Biochemist: The target is a TonB C-terminal domain-containing protein from Chitinophagaceae.

Target sequence: MKTFLLSILLLGCLSQVSAQNLSVPAEFPGGENAWSHYLDTSFNRQLIISQSTKKDIERFGRTQRVQYSFGIMQDGSIGIITIEGQVSQSIRNEINRVLRTAPKWTPATVNGSPVVYRKKQVSIFTLE

Starting minibinder: DERFDFERYFGGPEYLRYARRFLRRYPQLEVAQIGDNVNVLFDGRWYFFDEELTERIRRRYRQ

Structural biologist: Every structure and outcome here comes from computation, with nothing measured.

Biochemist: Is changing the binder's isoleucine 34 to phenylalanine predicted to weaken binding?

Structural biologist: Yes, greatly. In the first strand, Ile34 rests against the target's Ser23, Pro25, Val110 and Tyr117. Phenylalanine trades Pro25 for Ala108, the binder shifts, and its Arg8 loses a backbone hydrogen bond to the target's Lys120. The ring is probably too bulky.

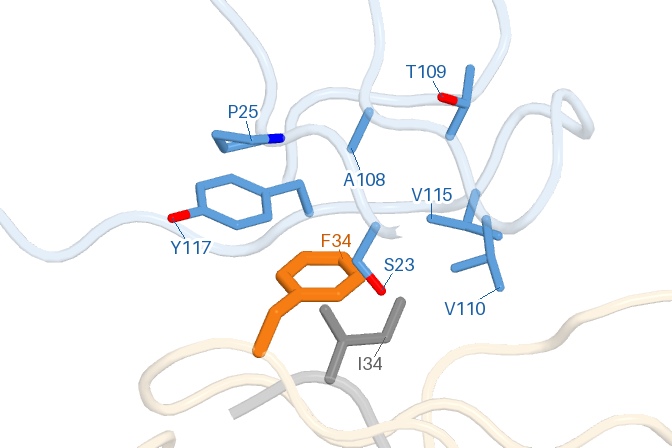
Isoleucine 34 to phenylalanine, with the old side chain gray, the new one orange, and target residues including Ser23, Pro25 and Tyr117 blue. Dashes in these pictures mark polar contacts in a single prediction; a bond that most other predictions lack is treated as absent in the text.

Biochemist: True or false: asparagine 39 to phenylalanine lowers predicted binding.

Structural biologist: False; it is about level. This second-strand position keeps the target's Val115 and adds Val110, but the binder moves and its Trp46 leaves Val115, perhaps cancelling the gain.

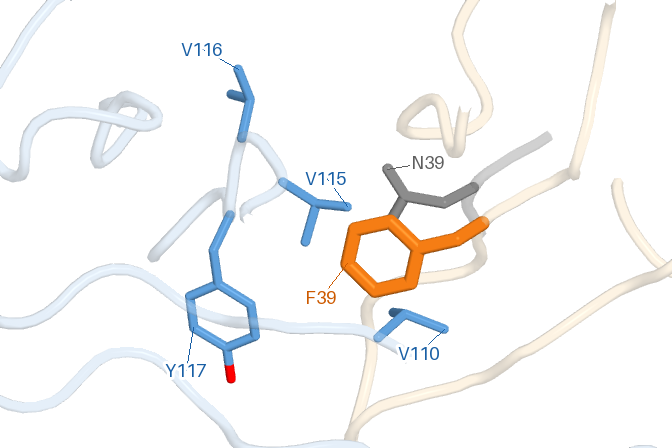
Asparagine 39 to phenylalanine, with target Val110 and Val115.

Biochemist: Would glutamate 30 to valine make a stronger or weaker candidate?

Structural biologist: Neither, by prediction. The loop glutamate only grazes the target's Asn21, and valine meets its Val17 instead, to no evident benefit.

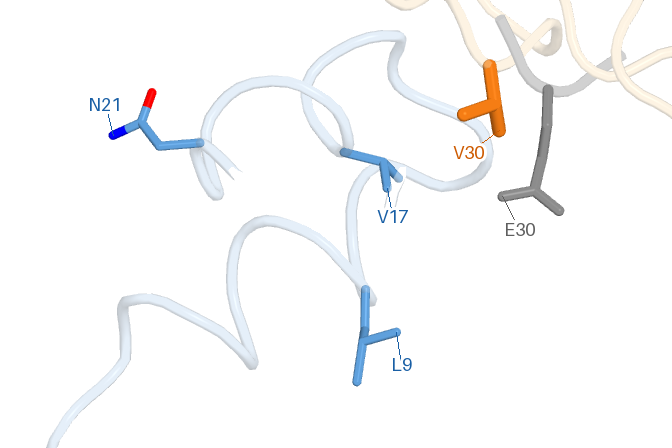
Glutamate 30 to valine, with target Val17 and Asn21.

Biochemist: Is a design combining leucine 29 to valine and valine 31 to threonine predicted to bind better?

Structural biologist: Yes, and it becomes the parent. Loop position 29 has no lasting target contact either way. In the first strand, Val31 hardly reaches the target's Asn21, whereas Thr31 makes a backbone hydrogen bond to it. The binder also gains a salt bridge from Glu7 to target Arg118 and a hydrogen bond from Asp36 to target Tyr117. This design alone cannot separate the substitutions.

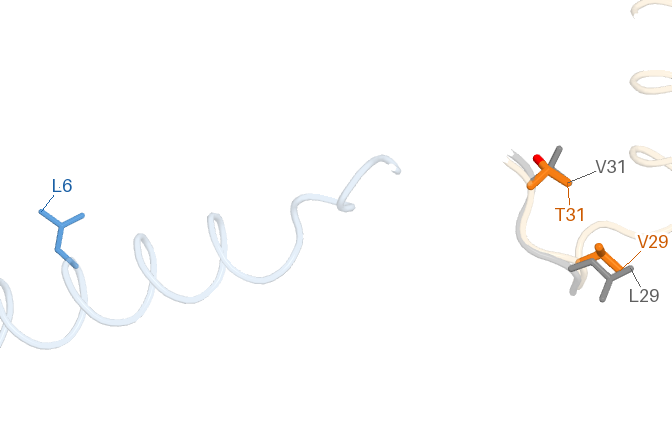
Valine 31 to threonine and leucine 29 to valine, with target Leu6.

Biochemist: Does isoleucine 34 to valine bind less well than this parent?

Structural biologist: No, it is predicted to bind better and is carried forward. Valine keeps the target's Ser23 and Tyr117 while giving up Val24, Pro25 and Val110. A shorter branched side chain may let the strand settle more comfortably, despite touching less.

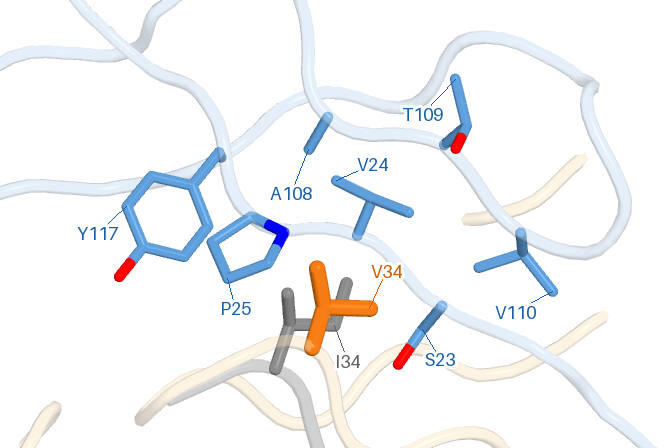
Isoleucine 34 to valine, with target Ser23, Pro25 and Tyr117.

Biochemist: True or false: proline 27 to leucine with valine 34 to methionine weakens binding.

Structural biologist: True, and the predicted loss is large. Loop position 27 stays off the target. Methionine reaches further, adding the target's Val24, Pro25 and Ala108, but the binder shifts. Its Arg8 loses the bond to target Lys120, and its Phe10 leaves target Ser69 and Lys119. Crowding is plausible, though losing the proline could also matter.

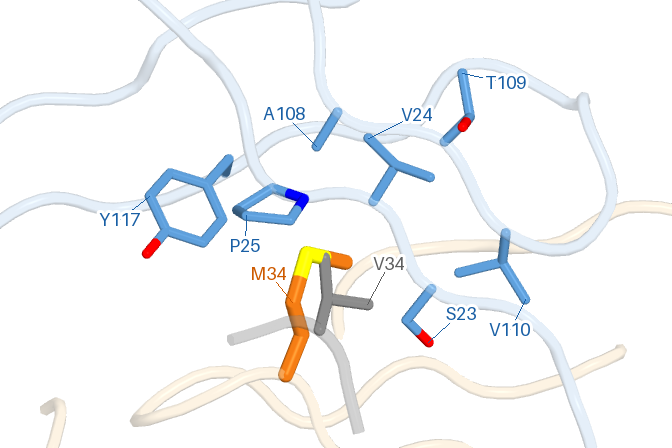
Valine 34 to methionine, with target Ser23, Val24, Pro25 and Ala108.

Biochemist: Is alanine 32 to glutamine a stronger or weaker prospect?

Structural biologist: Much weaker, the prediction says. Both residues lie against the target's Val110 from the first strand, but the neighbouring Thr31 loses its backbone bond to target Asn21. A long polar side chain seems ill suited to this close hydrophobic contact.

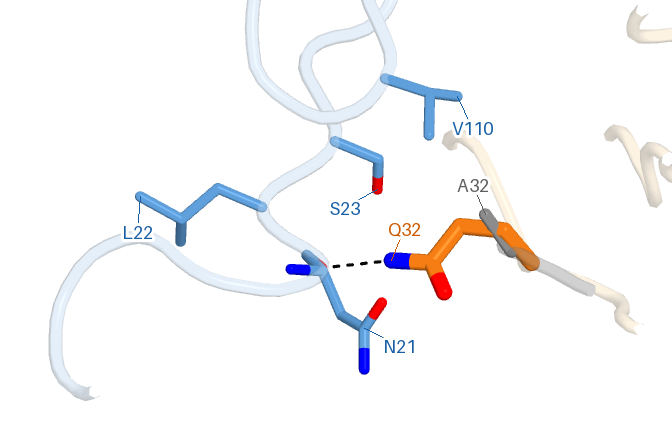
Alanine 32 to glutamine, with target Asn21 and Val110.

Biochemist: Does phenylalanine 10 to threonine give a better predicted binder?

Structural biologist: No, a comparable one. The loop phenylalanine covers the target's Ser69, Arg118, Lys119 and Lys120. Threonine retains only Arg118 and the backbone bond to Lys120, while the binder's Glu7 picks up target Thr82. The ring appears dispensable.

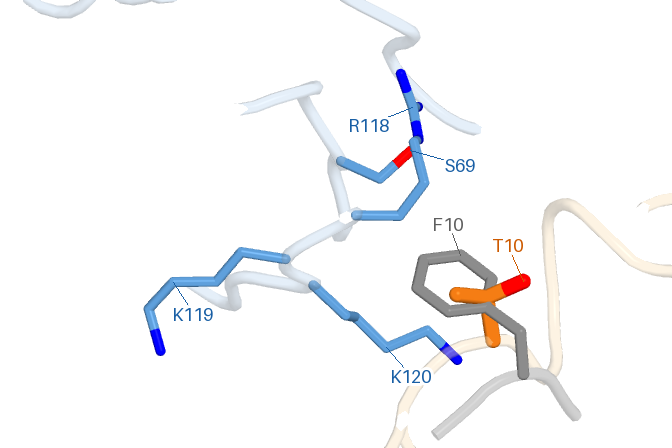
Phenylalanine 10 to threonine, with target Ser69, Arg118 and Lys120.

Biochemist: Does reverting valine 29 to leucine reduce predicted binding?

Structural biologist: No, it holds about steady, and Val29 stays. Neither residue holds a target contact from this loop, which suggests that the earlier paired gain comes from the binder's Thr31.

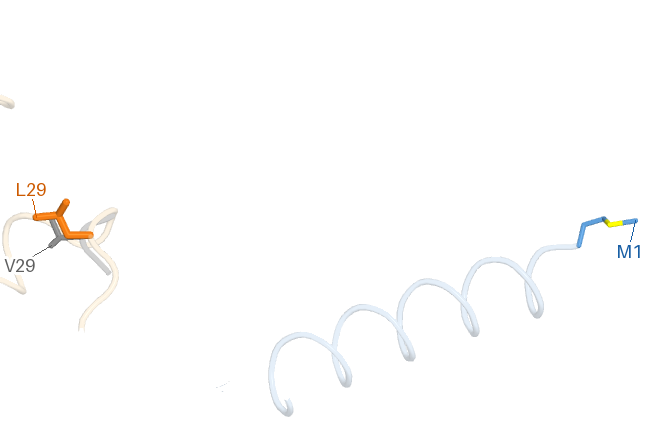
Valine 29 to leucine, with target Met1.

Biochemist: True or false: phenylalanine 48 to tryptophan binds less well than the parent.

Structural biologist: False; the predictions are similar. Either ring lies against the target's Arg118 from the third strand. The binder's Asn39 gains packing on target Val115 while its Asn37 loses packing on Arg118, apparently an even exchange.

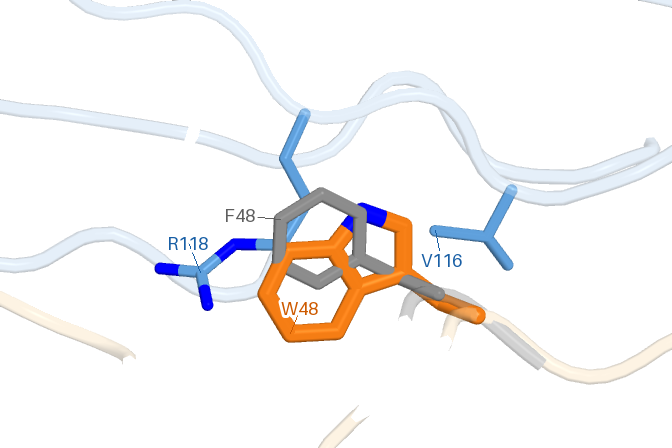
Phenylalanine 48 to tryptophan, with target Val116 and Arg118.

Biochemist: Would glutamate 7 to isoleucine plus phenylalanine 10 to histidine be stronger or weaker?

Structural biologist: Weaker, as modelled. Isoleucine touches the target's Thr82 but gives up the glutamate's salt bridge to Arg118 and backbone bond to Lys120. In the same loop, histidine hydrogen-bonds to the target's Ser69 but lets go of Arg118, Lys119 and Lys120. The loop's hold on that basic strand loosens, and either substitution could be responsible.

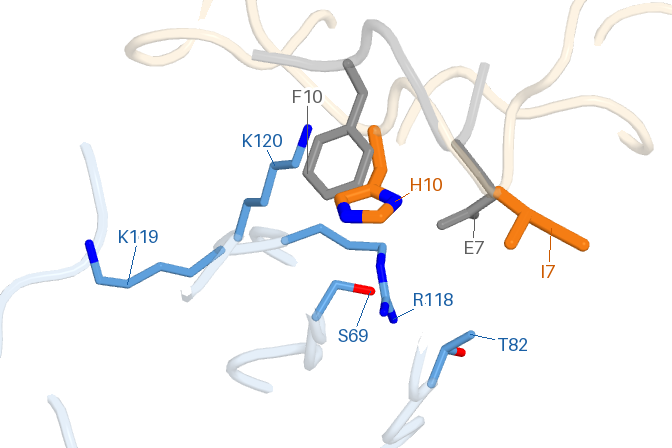
Glutamate 7 to isoleucine and phenylalanine 10 to histidine, with target Ser69, Thr82, Arg118 and Lys120.

Biochemist: Is asparagine 39 to isoleucine predicted to improve on the parent?

Structural biologist: No, it is far worse. Asparagine only brushes the target's Val115 and Val116. Isoleucine packs against Val115, but the binder's Asp36 loses its bond to target Tyr117. Phenylalanine is tolerated here in the starting design, so size alone is an unlikely cause; branching near the backbone might be the trouble.

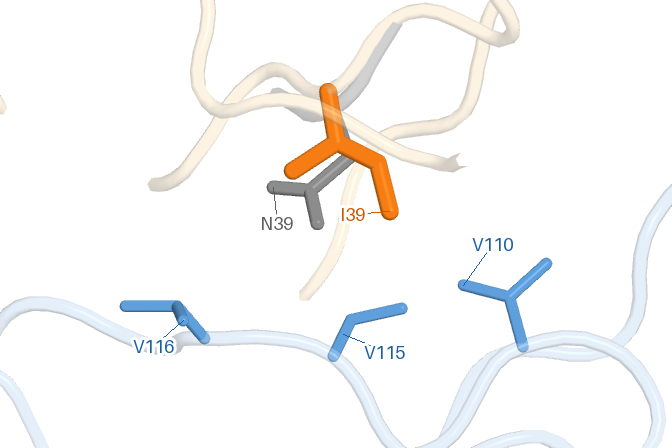
Asparagine 39 to isoleucine, with target Val115 and Val116.

Biochemist: Should we expect glutamate 30 to methionine to bind less well?

Structural biologist: No, about equally in the prediction. Methionine turns a glancing contact with the target's Asn21 into packing, yet this loop position seems to care little about its side chain.

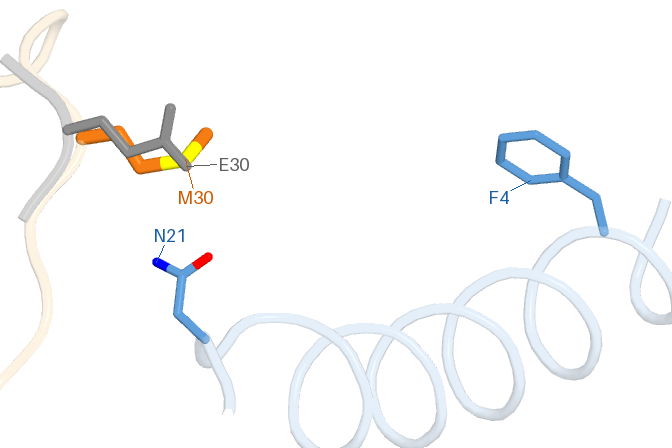
Glutamate 30 to methionine, with target Phe4 and Asn21.

Biochemist: True or false: arginine 8 to proline with valine 34 to alanine costs predicted binding.

Structural biologist: True, a great deal. In the loop, proline keeps the backbone bond to the target's Lys120 and touches Glu84. Alanine keeps the target's Ser23 but swaps Tyr117 for Pro25. The binder's Phe10 and Gln33 lose backbone bonds to target Lys120 and Ser23, respectively. Alanine may be too small or proline too rigid; the pairing leaves that open.

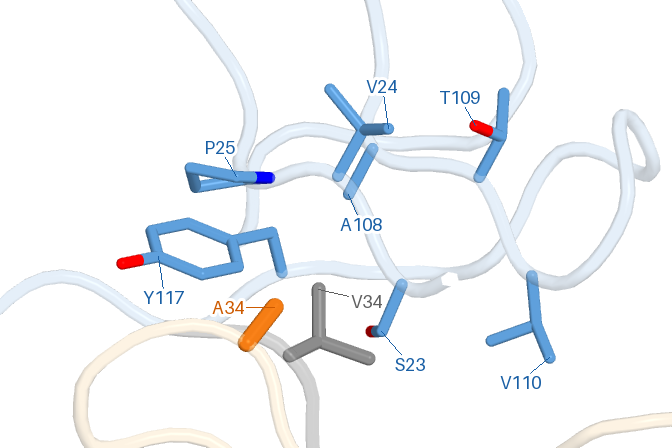
Valine 34 to alanine, with target Ser23, Pro25 and Tyr117.

Biochemist: Does asparagine 37 to glutamine make a stronger or weaker candidate?

Structural biologist: A weaker one, computationally. From the second strand, both amides contact the target's Tyr117 and Arg118 and hydrogen-bond to the Arg118 backbone. However, the binder's Asp36 loses its bond to Tyr117, so the extra methylene may disturb the local spacing.

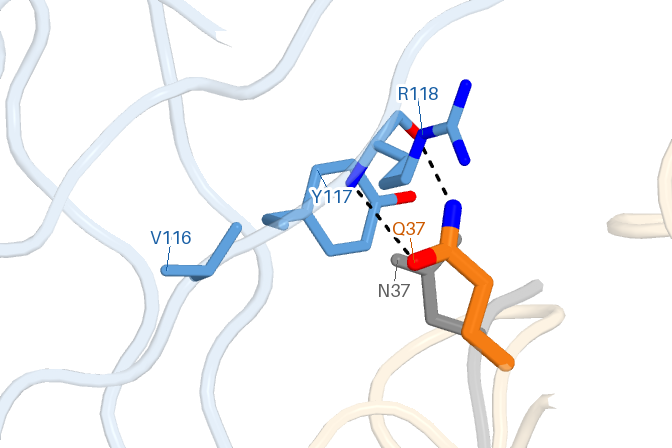
Asparagine 37 to glutamine, with target Tyr117 and Arg118.

Biochemist: Is valine 34 to arginine the better binder by prediction?

Structural biologist: No, it is much worse. Arginine hydrogen-bonds to the target's Ser23 backbone and touches Pro25, but leaves Tyr117. The binder shifts, and its Arg8, Gln33 and Asp36 lose their bonds to target Lys120, Ser23 and Tyr117, respectively. A long charged side chain probably cannot fit this snug, uncharged site.

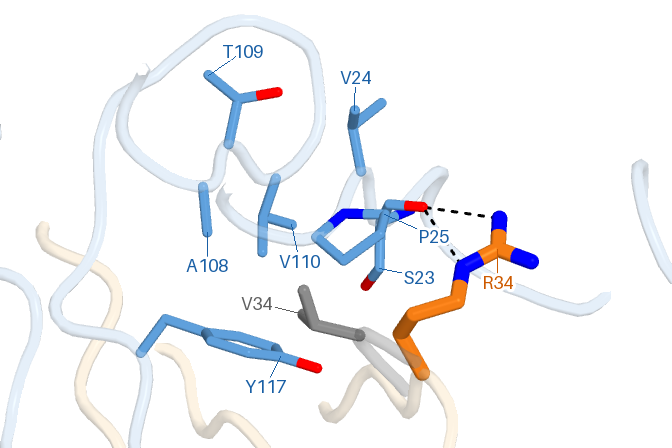
Valine 34 to arginine, with target Ser23, Pro25 and Tyr117.

Biochemist: Does phenylalanine 10 to leucine bind less well than the parent?

Structural biologist: No, predicted binding improves, making this the new parent. Leucine keeps only the packing on the target's Arg118 and drops the backbone bond to Lys120. Meanwhile the binder's Glu7 gains a hydrogen bond to target Ser69 and contact with Thr82. Leucine may cover the arginine's aliphatic stem while leaving Glu7 more room.

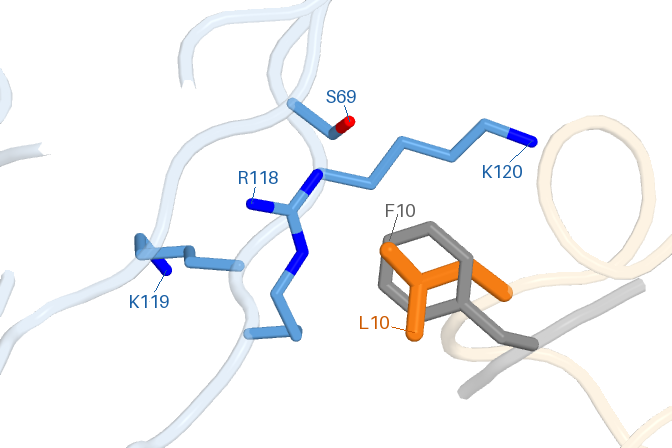
Phenylalanine 10 to leucine, with target Ser69, Arg118 and Lys120.

Biochemist: True or false: leucine 10 to serine weakens binding.

Structural biologist: True, according to the prediction. Serine scarcely reaches the target's Arg118 and Lys120. The binder's Arg8 gains a salt bridge to target Glu84, but its Glu7, Glu30 and Trp46 lose their respective contacts with target Ser69, Asn21 and Val115. Unlike threonine, serine seems too small to pack on Arg118.

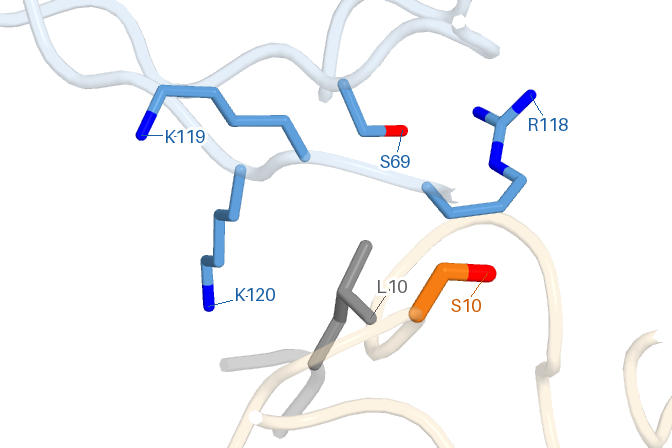
Leucine 10 to serine, with target Ser69, Arg118 and Lys120.

Biochemist: Which design is best overall?

Structural biologist: The one carrying Leu10, Val29, Thr31 and Val34. It is predicted to bind far better than the start, with a confidently modelled interface.

Its sequence: DERFDFERYLGGPEYLRYARRFLRRYPQVETAQVGDNVNVLFDGRWYFFDEELTERIRRRYRQ

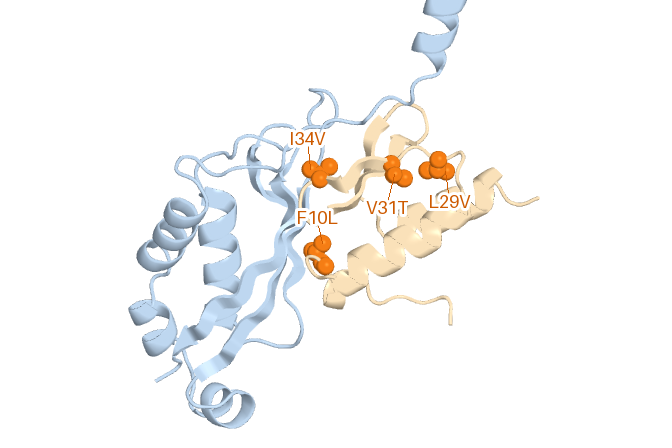
The whole final complex, with the target pale blue, the binder pale orange, and side chains that differ from the start as orange spheres.

Biochemist: What does this target want from a binder?

Structural biologist: The predictions favor a first strand lying close to the target's Asn21 and Ser23, held by backbone bonds from the binder's Thr31 and Gln33. That strand does best with small side chains: alanine at 32 against target Val110, and valine at 34 against target Ser23 and Tyr117.

Around the target's Tyr117, Arg118 and Lys120, they favor Asp36 and the short amide of Asn37 for hydrogen bonds, Glu7 for a salt bridge, a backbone bond from position 8, and a medium-sized hydrophobic residue such as leucine at 10. Aromatics at binder positions 46 and 48 cover target Val110, Val115 and Arg118, while positions 29 and 30 tolerate the changes tried.

They disfavor bulky or long residues at 34, glutamine at 32 or 37, isoleucine at 39 and serine at 10. Extra local contact rarely seems worthwhile if it displaces hydrogen bonds elsewhere.